An arginine sits on a strand of this DUF4440 domain-containing protein from Pseudoalteromonas, offering a binder both a long side chain to lean against and a charged tip for hydrogen bonding. The rest of the site mixes hydrophobic patches with charged residues.

Target sequence: MKQVLTFITFLIFSTSIHAEDNNIFTPVSDLFLAVSNVDHTQMRAAVDDSFLLLEHGEVWTINDFINVVKPSDFIRTNYFSVINSRVVGDVAFINYWNKANIKNTERSIDIYWLESAVVSKVGDKWLLSQMHSTRLPQDEIPKGVTFIKQ

The starting design was a 91-residue minibinder that met this surface with its second and third helices.

Starting sequence: SAAEQAAELARLKAARRAVLRSNDTNTQKLFKLAEVIDEIFELLKQINEAGDLSPAQKEVRRQVKELLLKSLDQLQMYIYAGPGEVEVDDD

Predicted starting complex, target first:
């Protein structure tokens, strides 16, 4: 009876360890939710001091990104599919597909990217240190990829 | 052929220019430019699938890649700027 309880406790600890590792994606989803809400304060809160966005030969700081994100007459919703990730101490690397649905009353389109992120643990939080994005046509997304809402 | 690919590139340049120079809202330009970008991707794919490229086809591919990069940068500005003023590269 005591050994059965110990075994159950060990499984609970193992599950908790995996749940903590899943928190590494939170700053990515927080950043894009903040973009969708045009919430510049929350965009800044998702990144660390070293953050750079690398896309199509350009290098953007968080201030560059914030300066272009403005209120719009469409709704943006992001969806993600993690390919893989790796945690090394206080740094993690995440590769993922990103889909943005952009719609208004007349039109709805999906835009796709292949992305990688570097996140760093600062205090008790994971924050984005770097993100690289490459725009893709839909037919370059592997079949069977399941996108999860931000 | 290189001639057919160059003609399609010229058509896509004109289509892009027409979108960017239109009286449409930024959101309408976003949707239309996304469609043009998809066609640019398709042309690039067709050129790459042809196999051994002639020097003329390689030059068309270089120009297609240049048009793609400019268009992706422009799309990003429309996605984030909303109804506000957007700097436009309509060359």
């Amino acid at each position: 009876m005591k050994q059965v309880l110990t075994f159950i406790t060990f499984l609970i600890f193992s599950t908790s360890i995996h749940a903590e590792d899943n928190n590494i994606f939170t700053p990515v989803s927080d950043l894009f939710l903040a973009v969708s809400n045009v919430d510049h304060t929350q965009m800044r809160a998702a990144v660390d001091d070293s953050f750079l966005l690398l896309e199509h030969g350009e290098v953007w700081t968080i201030n560059d990104f914030i300066n272009v994100v403005k209120p719009s007459d469409f709704i943006r919703t992001n969806y993600f599919s993690v390919i893989n990730s790796r945690v090394v101490g206080d740094v993690a690397f995440i590769n993922y597909w990103n889909k943005a649905n952009i719609k208004n009353t007349e039109r709805s389109i999906d835009i796709y990217w292949l992305e990688s992120a570097v996140v760093s643990k600062v205090g008790d939080k994971w924050l984005l240190s770097q993100m690289h994005s490459t725009r893709l046509p839909q037919d370059e997304i592997p079949k069977g990829v399941t996108f999860i809402k931000q | 052929s290189a001639a057919e690919q160059a003609a399609e590139l010229a058509r896509l340049k004109a289509a892009r220019r027409a979108v960017l120079r239109s009286n449409d809202t930024n959101t309408q330009k976003l949707f239309k430019l996304a469609e043009v970008i998809d066609e640019i991707f398709e042309l690039l794919k067709q050129i790459n699938e042809a196999g051994d490229l002639s020097p003329a086809q390689k030059e068309v591919r270089r120009q297609v890649k240049e048009l793609l990069l400019k268009s992706l940068d422009q799309l990003q500005m429309y996605i984030y700027a909303g109804p506000g003023e957007v700097e436009v590269d309509d060359d």

Every structure and outcome here was computed, and none was measured in an assay. Each step altered the current lead, the best design up to that point, and its changes were carried forward only if the variant ranked higher.

## Step 1: L30K

L30K, in helix 2, was predicted to make the binder hold the target far less well. Leu30 had rested against the target's Phe74, and the lysine variant could not be docked with confidence. A charged amine is probably a poor substitute for hydrocarbon in this greasy spot. The starting design remained the current lead.

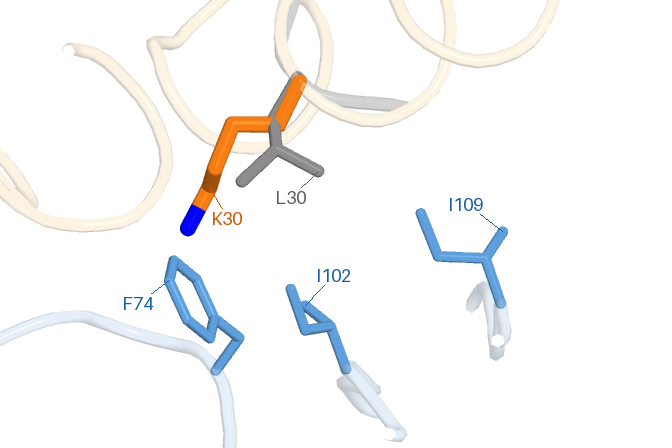
L30K laid onto the earlier design's pose, with the old side chain in gray, the new one in orange, and target residues Phe74, Ile102 and Ile109 in blue. In every panel, a dashed line is a polar contact in that particular model; the text follows the consensus of the predictions, so the two can differ.

## Step 2: I79W

Predicted affinity following I79W turned out lower. On helix 3, Ile79 had nestled against the target's Ile102 and Ile111. The variant had no reliable binding position, but tryptophan is also hydrophobic, so its size or shape was the likelier problem.

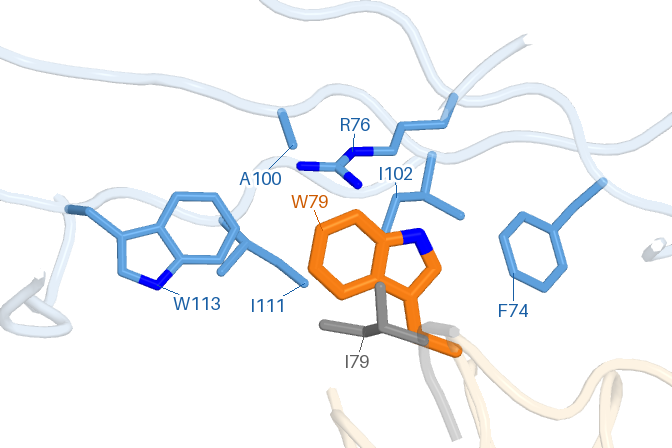
I79W among target residues including Phe74, Ile102, Ile111 and Trp113.

## Step 3: T27D and Y80L

For the variant with T27D and Y80L, computed affinity fell steeply. Thr27, on helix 2, had hydrogen-bonded to the target's Asp73. Tyr80, on helix 3, had lain against the target's Val35, Trp60, Phe65, Val68, Val69 and Arg76, with a backbone hydrogen bond to Lys70. No convincing complex emerged. Aspartate might have repelled Asp73, but this step could not separate the two changes.

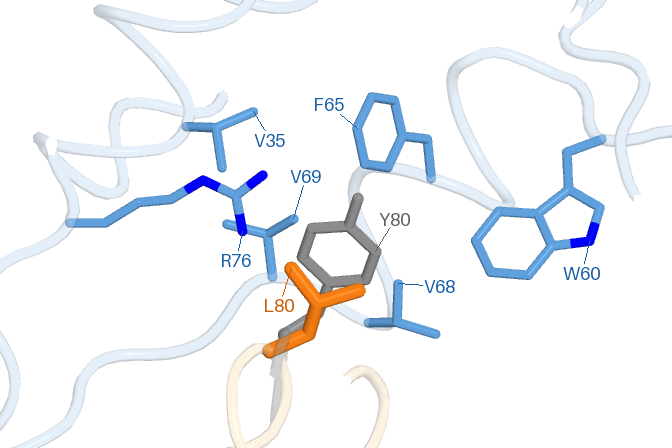
Y80L with target residues Val35, Trp60, Phe65, Val68, Val69 and Arg76.

## Step 4: E35L

The modelled result for E35L was a loss of binding relative to the current lead. Glu35, on helix 2, had formed a salt bridge with the target's Arg107. Leucine has no charge to pair with arginine, which plausibly explains the loss, although the variant's placement was uncertain.

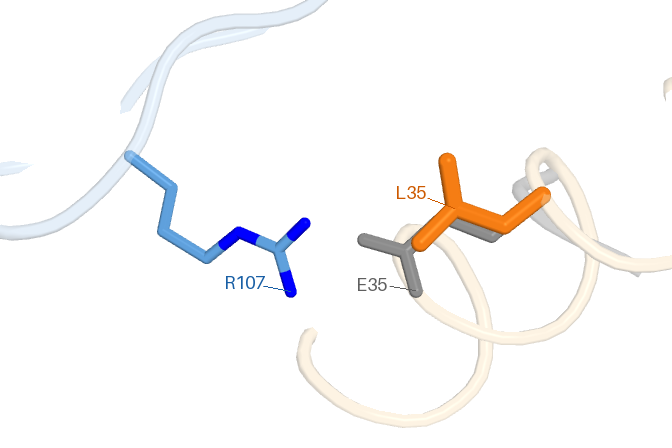
E35L beside the target's Arg107.

## Step 5: T27D and P83N

T27D and P83N were evaluated together, and the prediction was unfavorable. The binder's Thr27 had been bonded to the target's Asp73, while Pro83, in a binder loop, had only grazed the target's Pro71 and Ser72. The new contacts were too uncertain to read. Neighboring negative charges were again a possible cause, though neither change was isolated.

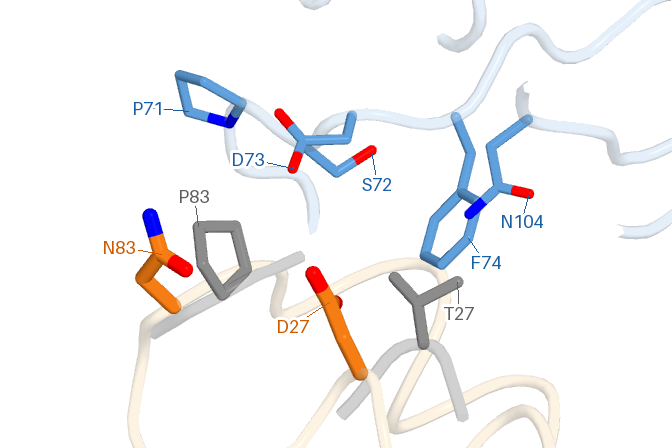
T27D and P83N with target residues Pro71, Ser72, Asp73, Phe74 and Asn104.

## Step 6: F41V

Modelled with the target, the F41V variant seemed a weaker binder. Phe41, on helix 2, had spread its ring over the target's Arg135, Leu136 and Pro137. The valine variant gave no dependable pose, perhaps because so short a side chain cannot cover that stretch.

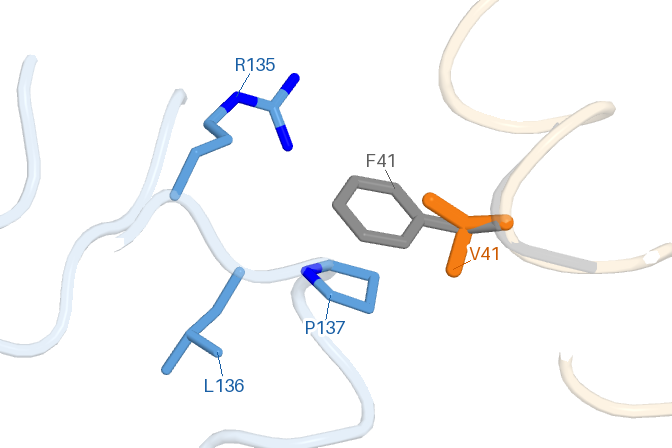
F41V laid onto the earlier design's pose, beside target residues Arg135, Leu136 and Pro137.

## Step 7: F41T and I79F

Together, F41T and I79F made predicted binding worse. The binder's Phe41 had covered the target from Arg135 to Pro137, and its Ile79 had met the target's Ile102 and Ile111. Where the variant would sit was unclear. Either change could have hurt, since shrinking position 41 and enlarging position 79 had each been unfavorable before.

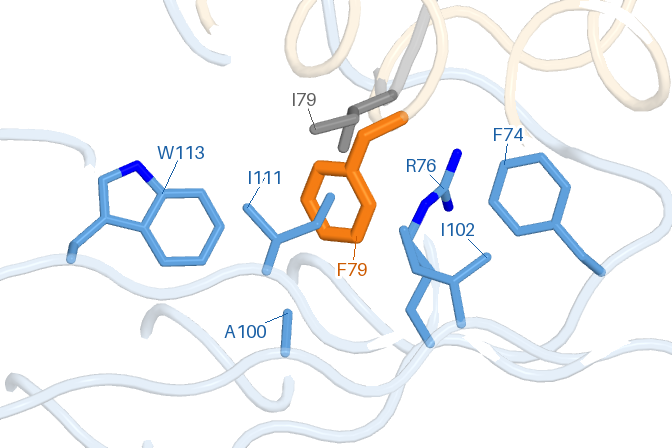
I79F among target residues including Phe74, Ile102, Ile111 and Trp113.

## Step 8: L75H

Predicted affinity following L75H turned out far higher. Leu75, on helix 3, had made only glancing contact with the target's Ile111 and Arg135, whereas His75 formed a hydrogen bond to that arginine. An uncharged histidine has a ring nitrogen that can accept a hydrogen bond, so the gain probably came from giving Arg135 a polar partner. This variant became the current lead, and His75 was carried forward.

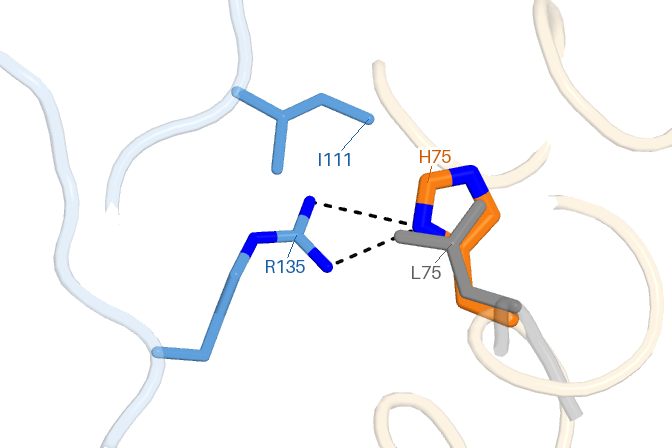
L75H with target residues Ile111 and Arg135.

## Step 9: Y78V and A81L

With Y78V and A81L, both in helix 3, expected affinity fell. Tyr78 had brushed the target's Phe74, and Val78 made no lasting contact. Ala81 had skimmed the target's Val68, Lys70 and Ser72, while Leu81 pressed against Val68 and made a backbone hydrogen bond with it. These contacts do not readily explain the loss, and both changes were dropped.

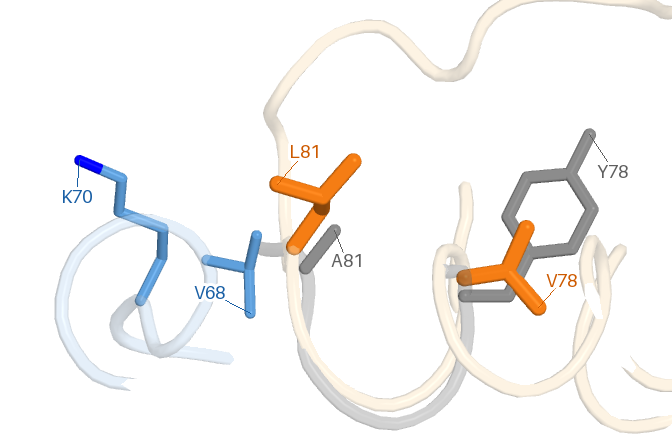
A81L and Y78V with target residues Val68 and Lys70.

## Step 10: L72Q

For L72Q, the computed result was binding roughly on a par with the current lead. Leu72, on helix 3, had leaned on the target's His56 and Arg135. Gln72 kept those contacts and hydrogen-bonded to His56, while the binder's Ile37 came up against Arg135. The new bond may only have repaid the cost of taking an amide out of water. Leu72 stayed.

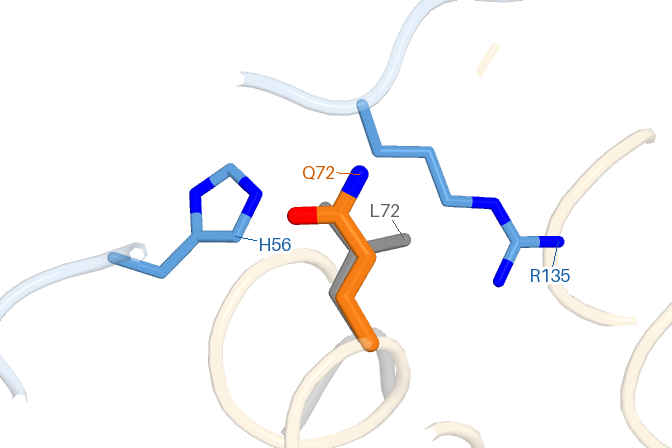
L72Q beside target residues His56 and Arg135.

## Step 11: L72V

The predicted effect of L72V on binding was neutral. The shorter Val72 still touched the target's Arg135 but no longer reached His56, and the binder's Ile37 again met Arg135. Elsewhere, the binder's Gln76 lost contact with the target's Trp60, and its Glu42 no longer sat near the like-charged Asp139 of the target. Small gains and losses may have cancelled, and the current lead stood.

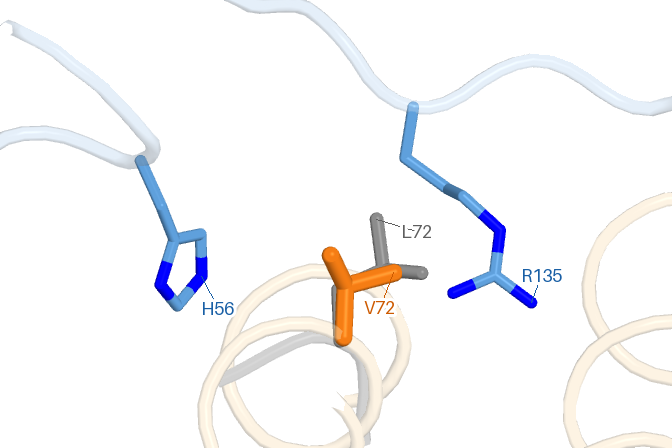
L72V beside target residues His56 and Arg135.

## Step 12: L30Y and K45R

In the modelled complex, the variant carrying L30Y and K45R appeared a far weaker binder. On helix 2 of the current lead, Leu30 had touched the target's Phe74 and Ile102, and Lys45 had formed a salt bridge with the target's Asp139. No trustworthy arrangement was found for the variant. Arginine preserves the positive charge, so the bulkier tyrosine looked more suspect, but neither change was tested alone.

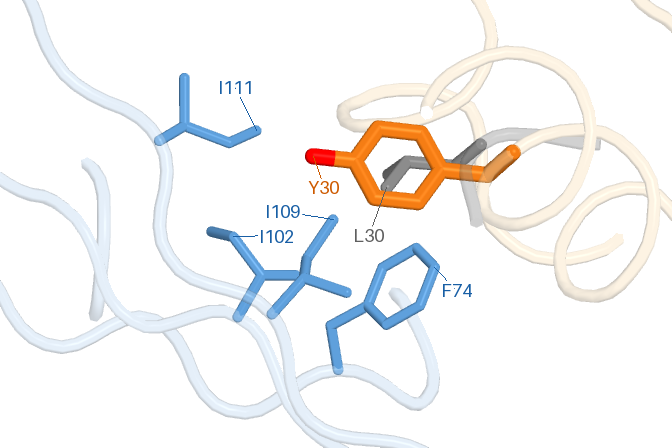
L30Y among target residues Phe74, Ile102, Ile109 and Ile111.

## Step 13: A34E

A34E was predicted to make the design bind worse. Ala34, on helix 2, had scarcely reached the target's Ile109. Glu34 lay against that residue and formed a salt bridge with the target's Arg135, but the binder's His75 lost its hydrogen bond to the same arginine. The binder's Thr27 and Gln76 also parted from the target's Phe74 and Trp60, respectively. The glutamate may have competed with histidine, displacing a more useful interaction.

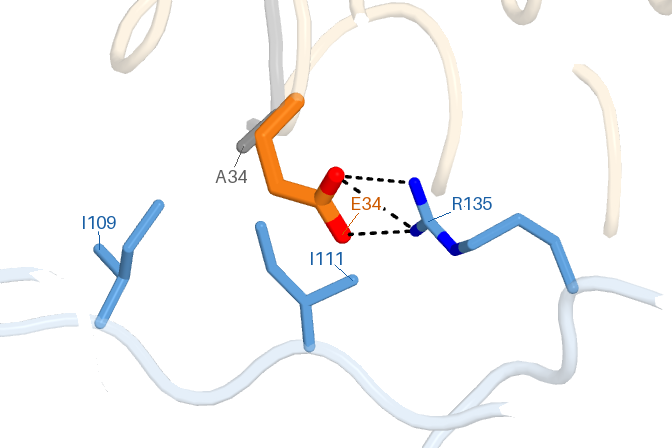
A34E with target residues Ile109, Ile111 and Arg135.

## Step 14: T27D

Following T27D alone, computed affinity came out lower. Asp27 still touched the target's Phe74, but threonine's hydrogen bond to the target's Asp73 gave way to a close approach between negative charges. Trading a hydrogen bond donor for repulsion was the likely cost, and it may also have contributed in steps 3 and 5.

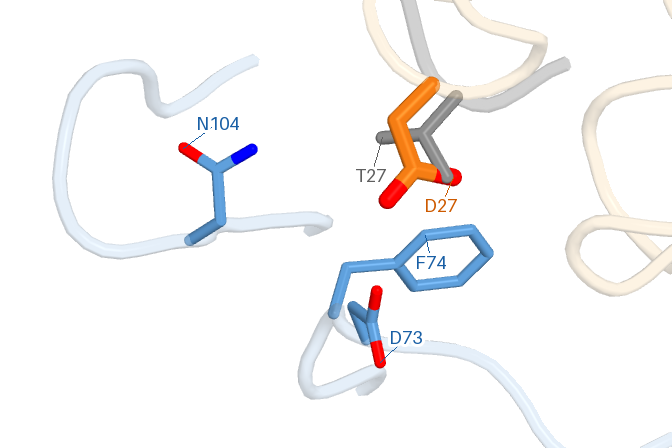
T27D near target residues Asp73, Phe74 and Asn104.

## Step 15: F41W and E87G

For the variant with F41W and E87G, predicted affinity stayed about level. Trp41 covered the target's Arg135, Leu136 and Pro137 as phenylalanine had. Position 87, in a binder loop, had no consistent contact with the target before or after. Set beside the valine and threonine variants, this suggested that position 41 needs a broad side chain and that either ring will serve. Neither change was kept.

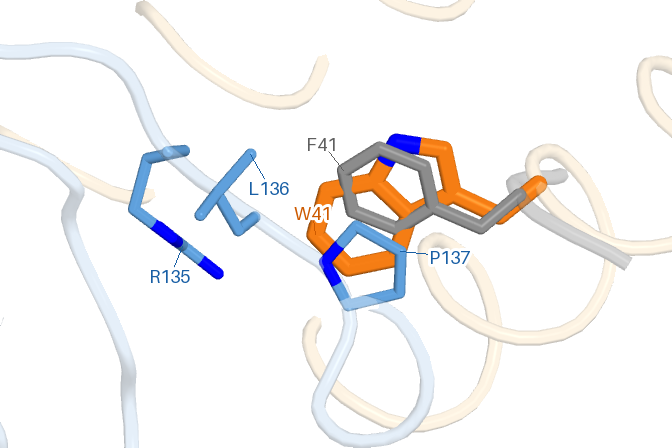
F41W beside target residues Arg135, Leu136 and Pro137.

## Step 16: T27M

The result for T27M was a large loss in modelled binding. Met27 touched the target's Asp73, Phe74 and Asn104 but lacked threonine's hydrogen bond, and the binder's Phe31 lost contact with the target's Ile102. Both replacements at position 27 had removed the hydroxyl, which points to its value. Methionine's greater length may also have disturbed nearby packing.

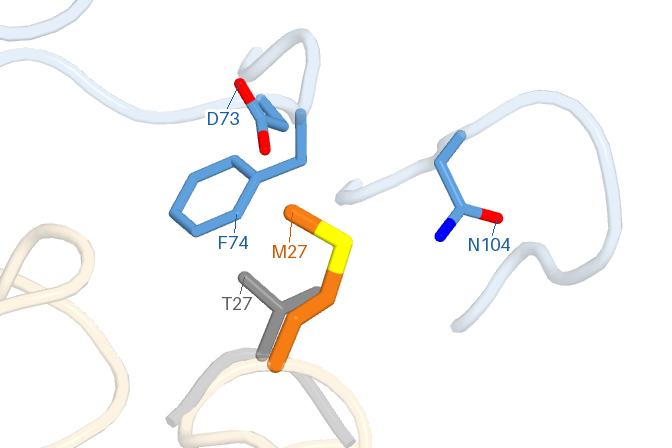
T27M near target residues Asp73, Phe74 and Asn104.

## Step 17: Y80L and P83N

Y80L and P83N were evaluated as a pair, and the prediction was favorable. Leu80 gave up tyrosine's contacts with the target's Val35 and Arg76, but kept Phe65, Val68, Val69 and the backbone bond to Lys70. It also reached Trp60, which Tyr80 had not touched in the current lead. Asn83 made a backbone hydrogen bond with the target's Pro71 and rested on Ser72, and the binder's Ala81 gained a backbone bond to Val68.

Leucine may suit this hydrophobic patch, and replacing proline frees a backbone NH for bonding, but the credit could not be divided. Each change had earlier appeared in a losing variant, with T27D present and His75 absent. This time both were kept.

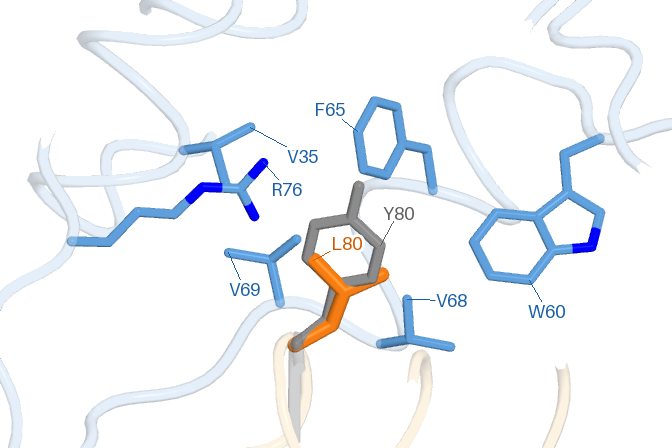
Y80L with target residues Val35, Trp60, Phe65, Val68, Val69 and Arg76.

## What this target wants

The best design overall carried L75H, Y80L and P83N. Its interface was modelled with confidence, and it was predicted to bind far better than the start.

Final sequence: SAAEQAAELARLKAARRAVLRSNDTNTQKLFKLAEVIDEIFELLKQINEAGDLSPAQKEVRRQVKELLLKSLDQHQMYILAGNGEVEVDDD

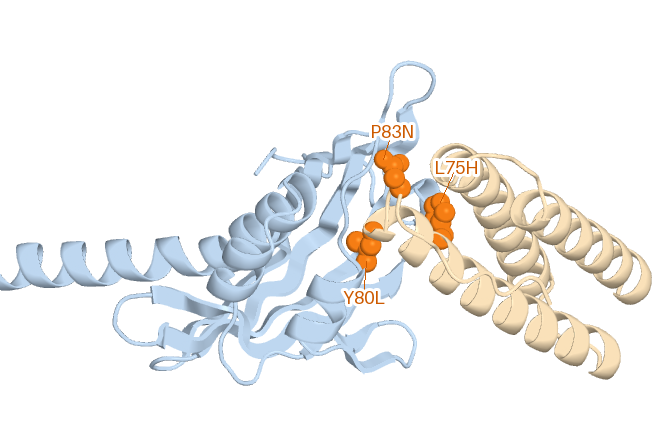
The whole final complex, with the target in pale blue, the binder in pale orange, and the side chains that differ from the start as orange spheres.

Along the binder's helix 2, the predictions favor a small hydrogen bond donor at position 27 for the target's Asp73, leucine at 30 for Phe74 and Ile102, an acid at 35 for Arg107, and an aromatic ring at 41 over Arg135 to Pro137. The binder's Phe31 and Lys45 also sat in the interface, though neither was tested on its own.

On helix 3, the clearest preference is for histidine at 75, hydrogen-bonded to the target's Arg135. The predictions also favor isoleucine at 79, and leucine at 80 against the target's Trp60, Phe65, Val68 and Val69, combined with asparagine at loop position 83. Position 72 is forgiving, accepting leucine, glutamine or valine.

They argue against an acid or methionine at binder position 27, lysine at 30, a small side chain at 41 and a bulky ring at 79. They also disfavor glutamate at 34, where a new salt bridge came with the loss of existing contacts, including the bond between the binder's His75 and the target's Arg135.